Engineer: The surface our nanobody covers is a patch of strands, loops and a little helix on a Rieske domain-containing protein from Pseudomonadota. It mixes lysines and acidic residues with hydrophobic side chains.

The target is: MAIHDAGKADELAIGERKLLKLNGEKILLFRLESGYHAVQANCTHLMMPLKKGKLLDGKTLQCPIHRAEFDVASGEVIKWANFPPGIQALNIVRKEKCLKTYAVSVEDGQLSVEV

The starting binder is: QVQLQESGGGLVQPGGSLRLSCAASGFSPDDLGLYWVRQAPEKGLEWVSTIMLFDDYTYYKDSVKGRFTVSRDNAKNTLYLQMNSLKPEDAAQYYCAKRPDDDSDEYEAGLSYLYRGQGTQVTVSS

Backbone model:
């Protein structure tokens, strides 16, 4: 694992996200009221991008394609893929899988992400 | 095309109130939130509040919590910032802002990259 510079803490508004590419991995870094959180940038259902996903109730990221929902802080599945109707047939072989999370630290106003 | 125009600034005494307005139009379905940011003389931009466009969930800078309230009137495409119990440190040019559309795999997030209007001045003096 290696520590990577992820920018300045004060330049990210609460509720905002940014997409990072660190050590070949695409990572979404969020600033939430609870702090800074980083998750993999692709949905675990079919690896669709999450960067344009809605942030529900200030904490839950919804995949824009199949509407799987994940807690941003923990990566836990809140709701598995449910769109379009009938997608649930794939869930027999596509079991729920949490998002990978990455440790985020702030030192002297500088964000770092451990990949 | 997004258009943002702030109004409602003025001179107020400490402890006073102002209500800022932002006429905001031209959003895309991909727009996620609107922000209030401010800039005092010879200082950088400072984030004040966020409202998420999907569910109107709100966030506030700690120093303004309990004093400022952000809200929207969707029928009039207007964002509001109600500012109560104003302090001298709240004096600034206030802007409403949004993140520009960006489909690239890499982009810079930061207050300087937000699209904002011309701003409205808030002055707090006794």
């Amino acid at each position: 694992m290696a520590i990577h510079d992820a920018g300045k803490a004060d330049e990210l508004a609460i509720g905002e996200r940014k997409l990072l590419k660190l050590n070949g991995e695409k990572i979404l870094l969020f600033r939430l009221e609870s702090g800074y959180h980083a998750v993999q940038a692709n949905c675990t259902h079919l690896m669709m991008p999450l960067k344009k996903g809605k942030l529900l109730d200030g904490k839950t990221l919804q995949c824009p394609i199949h509407r799987a929902e994940f807690d941003v802080a923990s990566g836990e599945v809140i709701k598995w893929a449910n769109f379009p109707p009938g997608i649930q047939a794939l869930n027999i072989v596509r079991k729920e899988k949490c998002l990978k999370t990455y440790a985020v630290s702030v030192e002297d106003g500088q964000l770092s992400v451990e990949v | 095309q997004v258009q943002l125009q702030e109004s409602g600034g003025g001179l107020v005494q400490p402890g006073g109130s102002l209500r800022l307005s932002c006429a905001a139009s031209g959003f895309s379905p991909d727009d996620l939130g609107l922000y209030w940011v401010r800039q005092a003389p010879e200082k950088g931009l400072e984030w004040v509040s966020t409202i998420m466009l999907f569910d109107d969930y709100t966030y506030y800078k700690d120093s303004v919590k309990g004093r400022f309230t952000v809200s929207r009137d969707n029928a009039k495409n207007t964002l509001y910032l109600q500012m109560n119990s104003l302090k001298p440190e709240d004096a600034a040019q206030y802007y409403c802002a949004k993140r520009p559309d960006d489909d690239s795999d890499e982009y810079e997030a930061g207050l300087s990259y937000l699209y904002r209007g011309q701003g409205t001045q808030v002055t707090v003096s006794s």

With each chain numbered sequentially, not by an antibody scheme, how do they meet?

Analyst: The binder's Y35, W47 and Y59 gather around target A13 and I14. CDR2 also lies along target K54 to G58, while CDR3 reaches charged target residues including E16, K26 and K52. Every structure and binding change here is a computational prediction, not an observation.

Engineer: What does A109E do in CDR3?

Analyst: It underperforms the starting design in silico. The alanine rests against target K18, and with glutamate the binder has no reliable placement. An acid beside lysine looks attractive, but the longer side chain may not fit, and target E11 and E16 could repel it. The start remains our template, the best design so far.

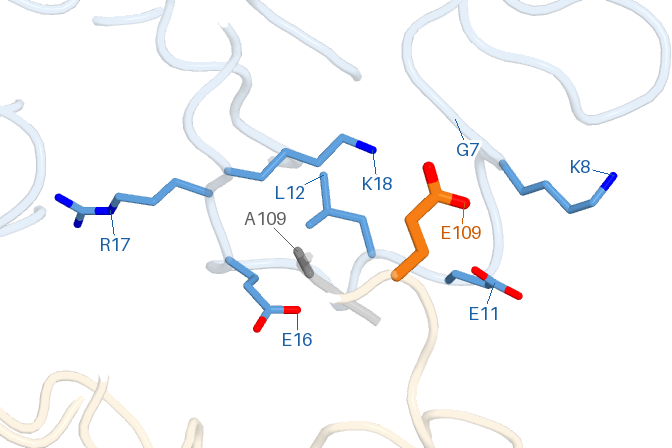
A109E is overlaid on the earlier pose, with the old side chain gray, the new one orange and target residues, including E11, E16 and K18, blue. Only one of the repeated predictions is pictured each time, with dashes for its possible hydrogen bonds; the description keeps to bonds found in a majority of the models.

Engineer: And D105S, in the same loop?

Analyst: Computed binding goes down. The aspartate forms a salt bridge with target K26, which neutral serine cannot replace. That may be the cost, though this candidate's pose is too uncertain to tell.

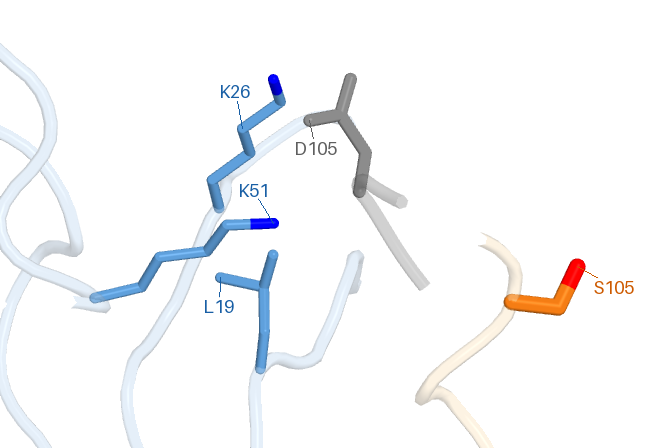
D105S is laid onto the earlier pose beside target L19, K26 and K51.

Engineer: How does R99G fare?

Analyst: It is expected to hurt. This CDR3 arginine pairs with target E16, and no dependable pose emerges without it. Glycine removes the charge and loosens the backbone, and either could matter.

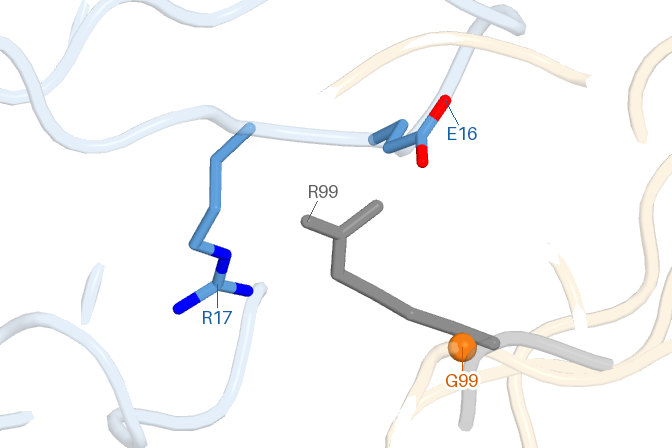
R99G is shown with target E16 and R17.

Engineer: Over in CDR2, what about D55P?

Analyst: That candidate comes out behind in the prediction. Binder D55 hydrogen-bonds to the backbone of target D57, despite their like charges. Proline would remove the repulsion, but it cannot make that bond and it constrains the loop, perhaps explaining why the pose becomes uncertain.

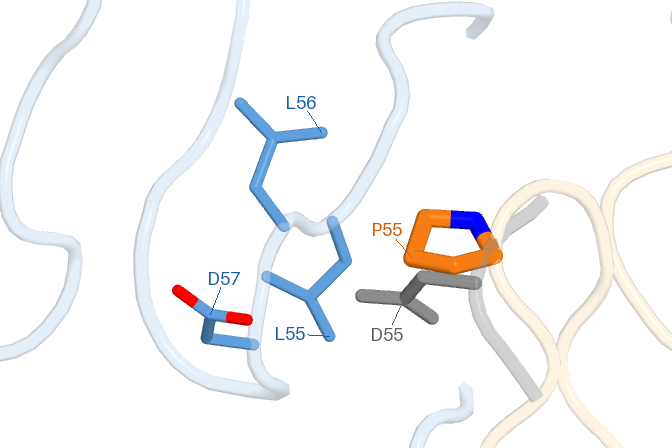
D55P appears beside target L55, L56 and D57.

Engineer: What happens with Y107W in CDR3?

Analyst: It outperforms the template in silico and is carried forward. Tyrosine lies against target K18 and L19, whereas tryptophan contacts R17, K51 and K52 and makes a backbone-to-backbone hydrogen bond with L19. Its broad ring plausibly suits the long hydrocarbon stems of those basic residues.

Elsewhere, binder Y35 gains a hydrogen bond to target E16, binder R99 gains one to the backbone of target R17, and binder Y59 settles against target G58. Binder D103 loses its backbone bond to target K51, and binder D105 its bridge to target K26. The benefit may come from this wider adjustment.

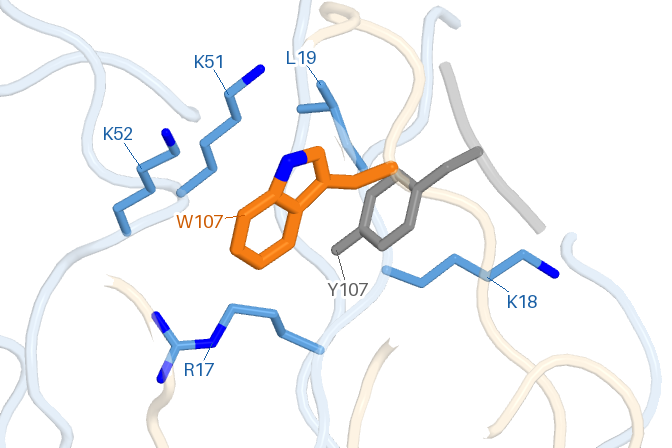
Y107W is shown among target R17, K18, L19, K51 and K52.

Engineer: On that template, what does L111Y do?

Analyst: Computed binding drops sharply. This CDR3 leucine nestles against target E11 and A13, with its backbone hydrogen-bonded to that of E11. The tyrosine candidate cannot be placed with confidence, so crowding by the larger ring is only an inference.

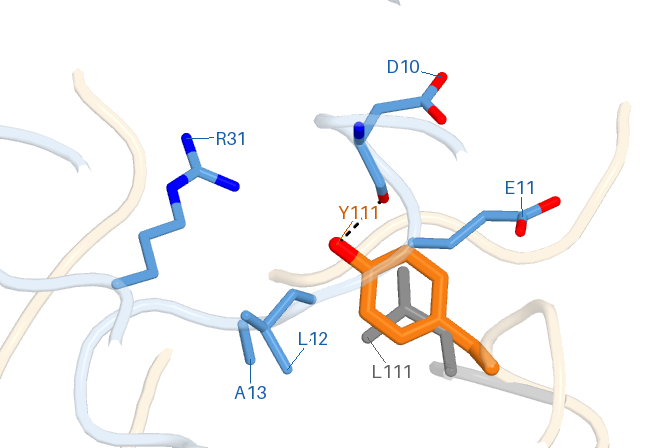
L111Y is drawn with target D10 through A13 and R31.

Engineer: How about F54N in CDR2?

Analyst: It comes out ahead in the prediction and joins the template. Phenylalanine leans on target K54 and L56. Asparagine keeps the K54 contact and hydrogen-bonds to the backbone of target L55, suggesting that a small amide suits the exposed backbone of this strand.

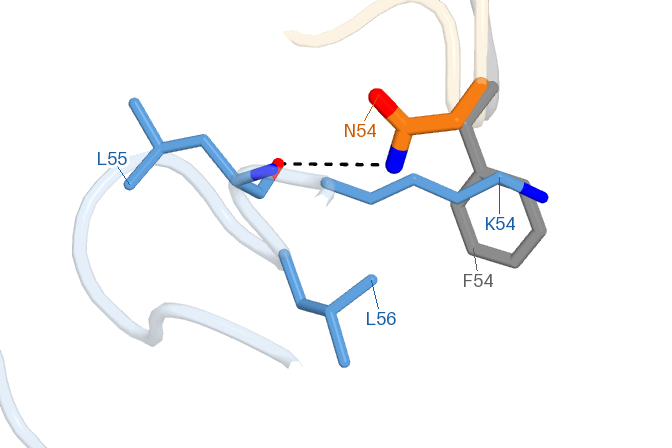
F54N appears alongside target K54, L55 and L56.

Engineer: And nearby Y57L?

Analyst: Computed binding goes up, so this candidate becomes the template. Tyrosine touches target D57 and G58, while leucine keeps only D57, and binder M52 now meets target G15. Binder Y59 loses its contact with target G15 and its bond to the G58 backbone, and binder K65 loses its salt bridge to target E33. A smaller side chain may let CDR2 settle differently, but the contacts alone don't explain the gain.

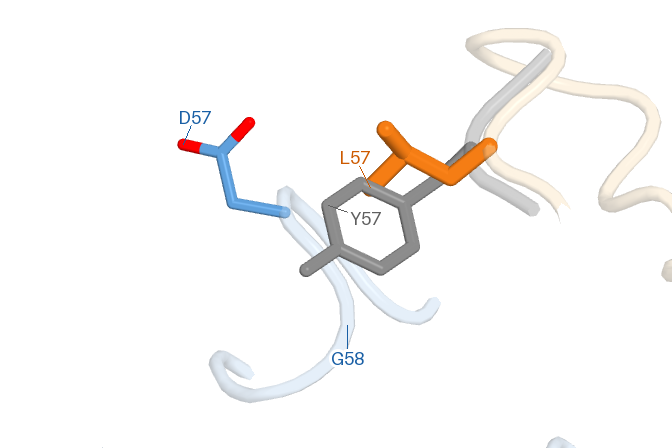
Y57L is shown with target D57 and G58.

Engineer: What if that leucine becomes aspartate, L57D?

Analyst: The mutation is expected to hurt badly. Leucine's packing against target D57 gives way to a negative charge close to that same acid, and binder M52 loses touch with target G15. Repulsion is the likely cause, since uncharged tyrosine and leucine both pack here.

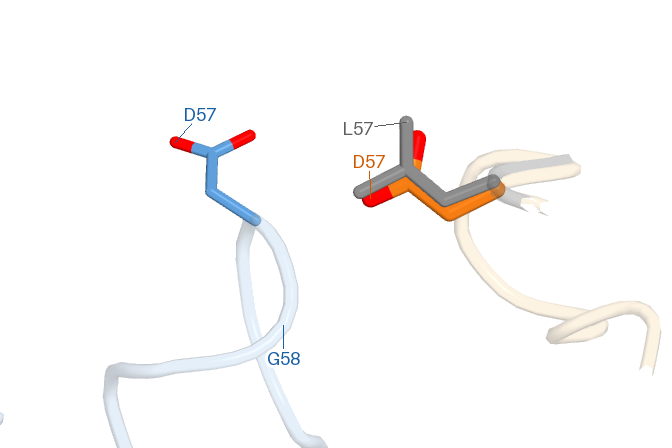
The binder's L57D is drawn beside the target's D57 and G58.

Engineer: Back at binder position 54, how does N54H compare?

Analyst: It is about level in the prediction, so asparagine stays. Histidine trades the bond to the backbone of target L55 for packing against K54 and L56, while binder M52 loses contact with target G15 and L55. That hydrogen bond therefore seems replaceable. Histidine and asparagine are both more polar than phenylalanine, which may be what this spot favors.

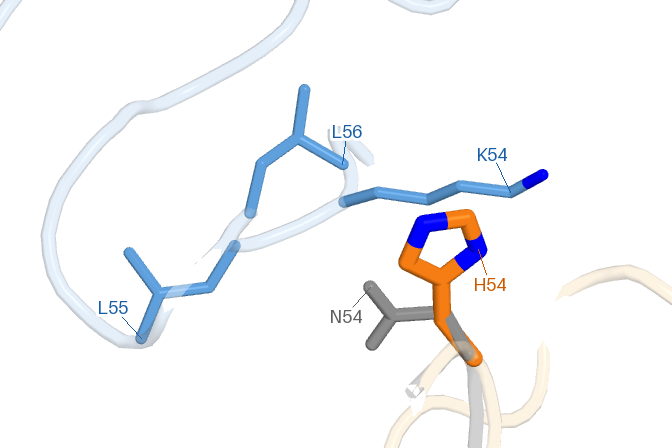
N54H is shown next to target K54, L55 and L56.

Engineer: What does D103N do in CDR3?

Analyst: Computed binding hardly moves, and the template stands. Aspartate forms a salt bridge with target K52, whereas asparagine finds no lasting partner, and binder M52 slips away from target G15. The bridge appears dispensable, perhaps because binder D30 in CDR1 also pairs with that lysine.

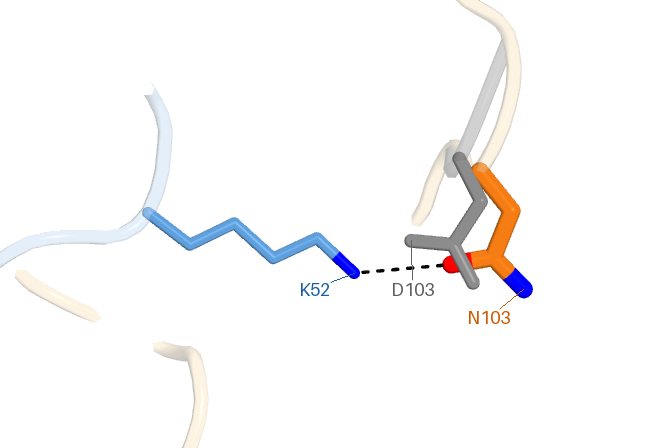
D103N appears with target K52.

Engineer: And W107R?

Analyst: It performs about the same in silico, so tryptophan is kept. The ring contacts target R17, L19, K51 and K52, while arginine only grazes K18. Hydrogen bonds from binder Y35, R99 and L111 to target E16, R17 and E11, respectively, disappear, and binder D103 gains a salt bridge with target K51. That may compensate in part, but the contacts don't account for so even a result.

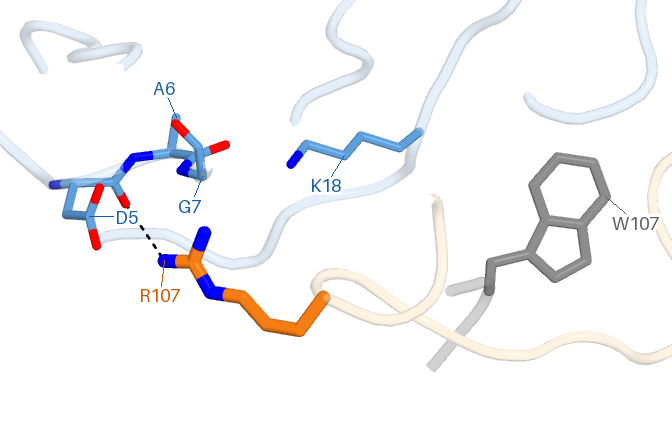
W107R is shown near target D5, A6, G7 and K18, with the old binder laid onto the new pose.

Engineer: In CDR1, what comes of Y35I?

Analyst: It falls far behind in the prediction, with no trustworthy pose. Tyrosine sits against target A13 and E16 and hydrogen-bonds to E16. Isoleucine is shorter, branched and lacks a hydroxyl. Since W107R loses that hydrogen bond without an overall penalty, the ring's reach and shape may matter more.

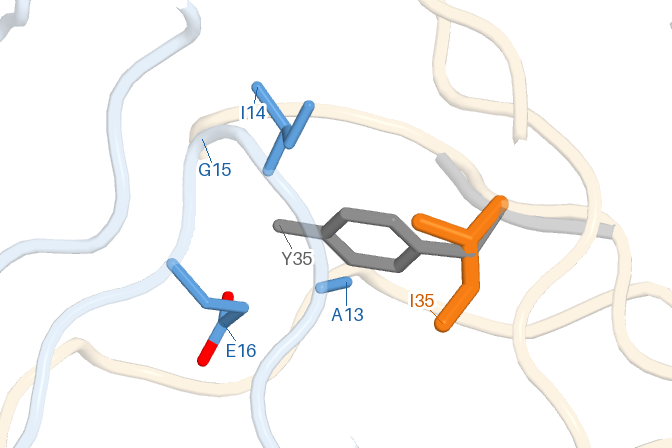
Y35I is overlaid on the earlier pose beside target A13 through E16.

Engineer: How does Y59L do in CDR2?

Analyst: It underperforms in silico by a wide margin. Tyrosine spans target I14 and E33, and with leucine the binding arrangement is unresolved. Leucine is hydrophobic too, but presumably cannot stand in for a flat ring with a polar tip.

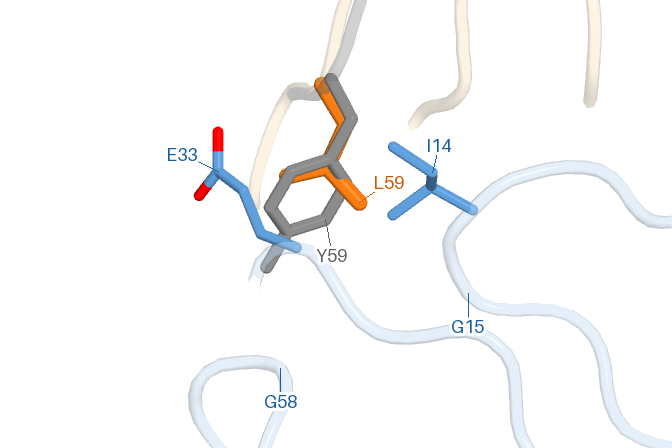
Y59L is drawn with target I14, G15, E33 and G58.

Engineer: And Y59R at the same position?

Analyst: Computed binding again falls steeply. Arginine could in principle pair with target E33, yet no convincing pose replaces tyrosine's packing against I14 and E33. Together, these mutations suggest that neither hydrophobicity nor a complementary charge substitutes for the ring.

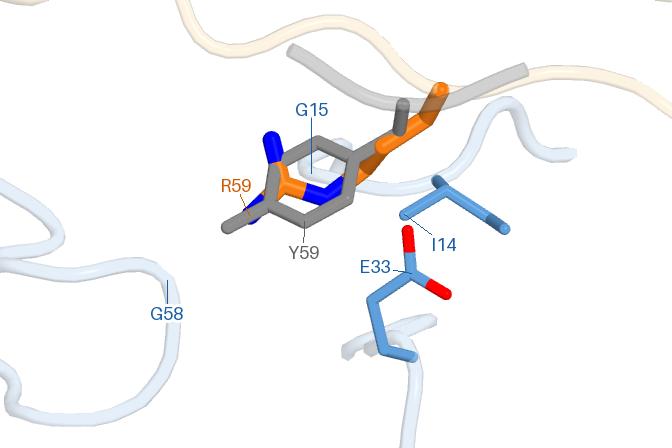
Y59R is shown beside target I14, G15, E33 and G58.

Engineer: Which candidate ranks highest overall?

Analyst: The one carrying F54N, Y57L and Y107W. It comes out far ahead of the start in the prediction, with a confidently modelled interface.

Its sequence is: QVQLQESGGGLVQPGGSLRLSCAASGFSPDDLGLYWVRQAPEKGLEWVSTIMLNDDLTYYKDSVKGRFTVSRDNAKNTLYLQMNSLKPEDAAQYYCAKRPDDDSDEWEAGLSYLYRGQGTQVTVSS

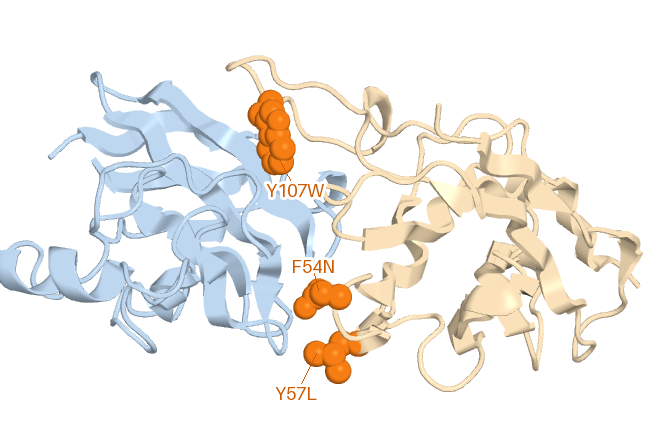
The whole complex shows the target in pale blue, the binder in pale orange and the side chains that differ from the start as orange spheres.

Engineer: So what does this target want from a binder?

Analyst: The predictions favor tyrosines at binder positions 35 and 59, covering target A13, I14, E16 and E33, and leucine at 111 against target E11. They also favor binder R99 opposite target E16, binder D55 at the backbone of target D57, and binder D105 near a target lysine, K51 in the best design. In CDR2, they prefer a polar residue, asparagine or histidine, at 54 and leucine at 57. At binder position 107, tryptophan ranks above tyrosine, though arginine does about as well as tryptophan, and the charge at 103 appears optional.

The changes to avoid, according to the predictions, are an acid at binder position 57 or 109, tyrosine's bulk at 111, proline at 55, stripping the charged side chain from 99 or 105, and giving up the ring at 35 or 59.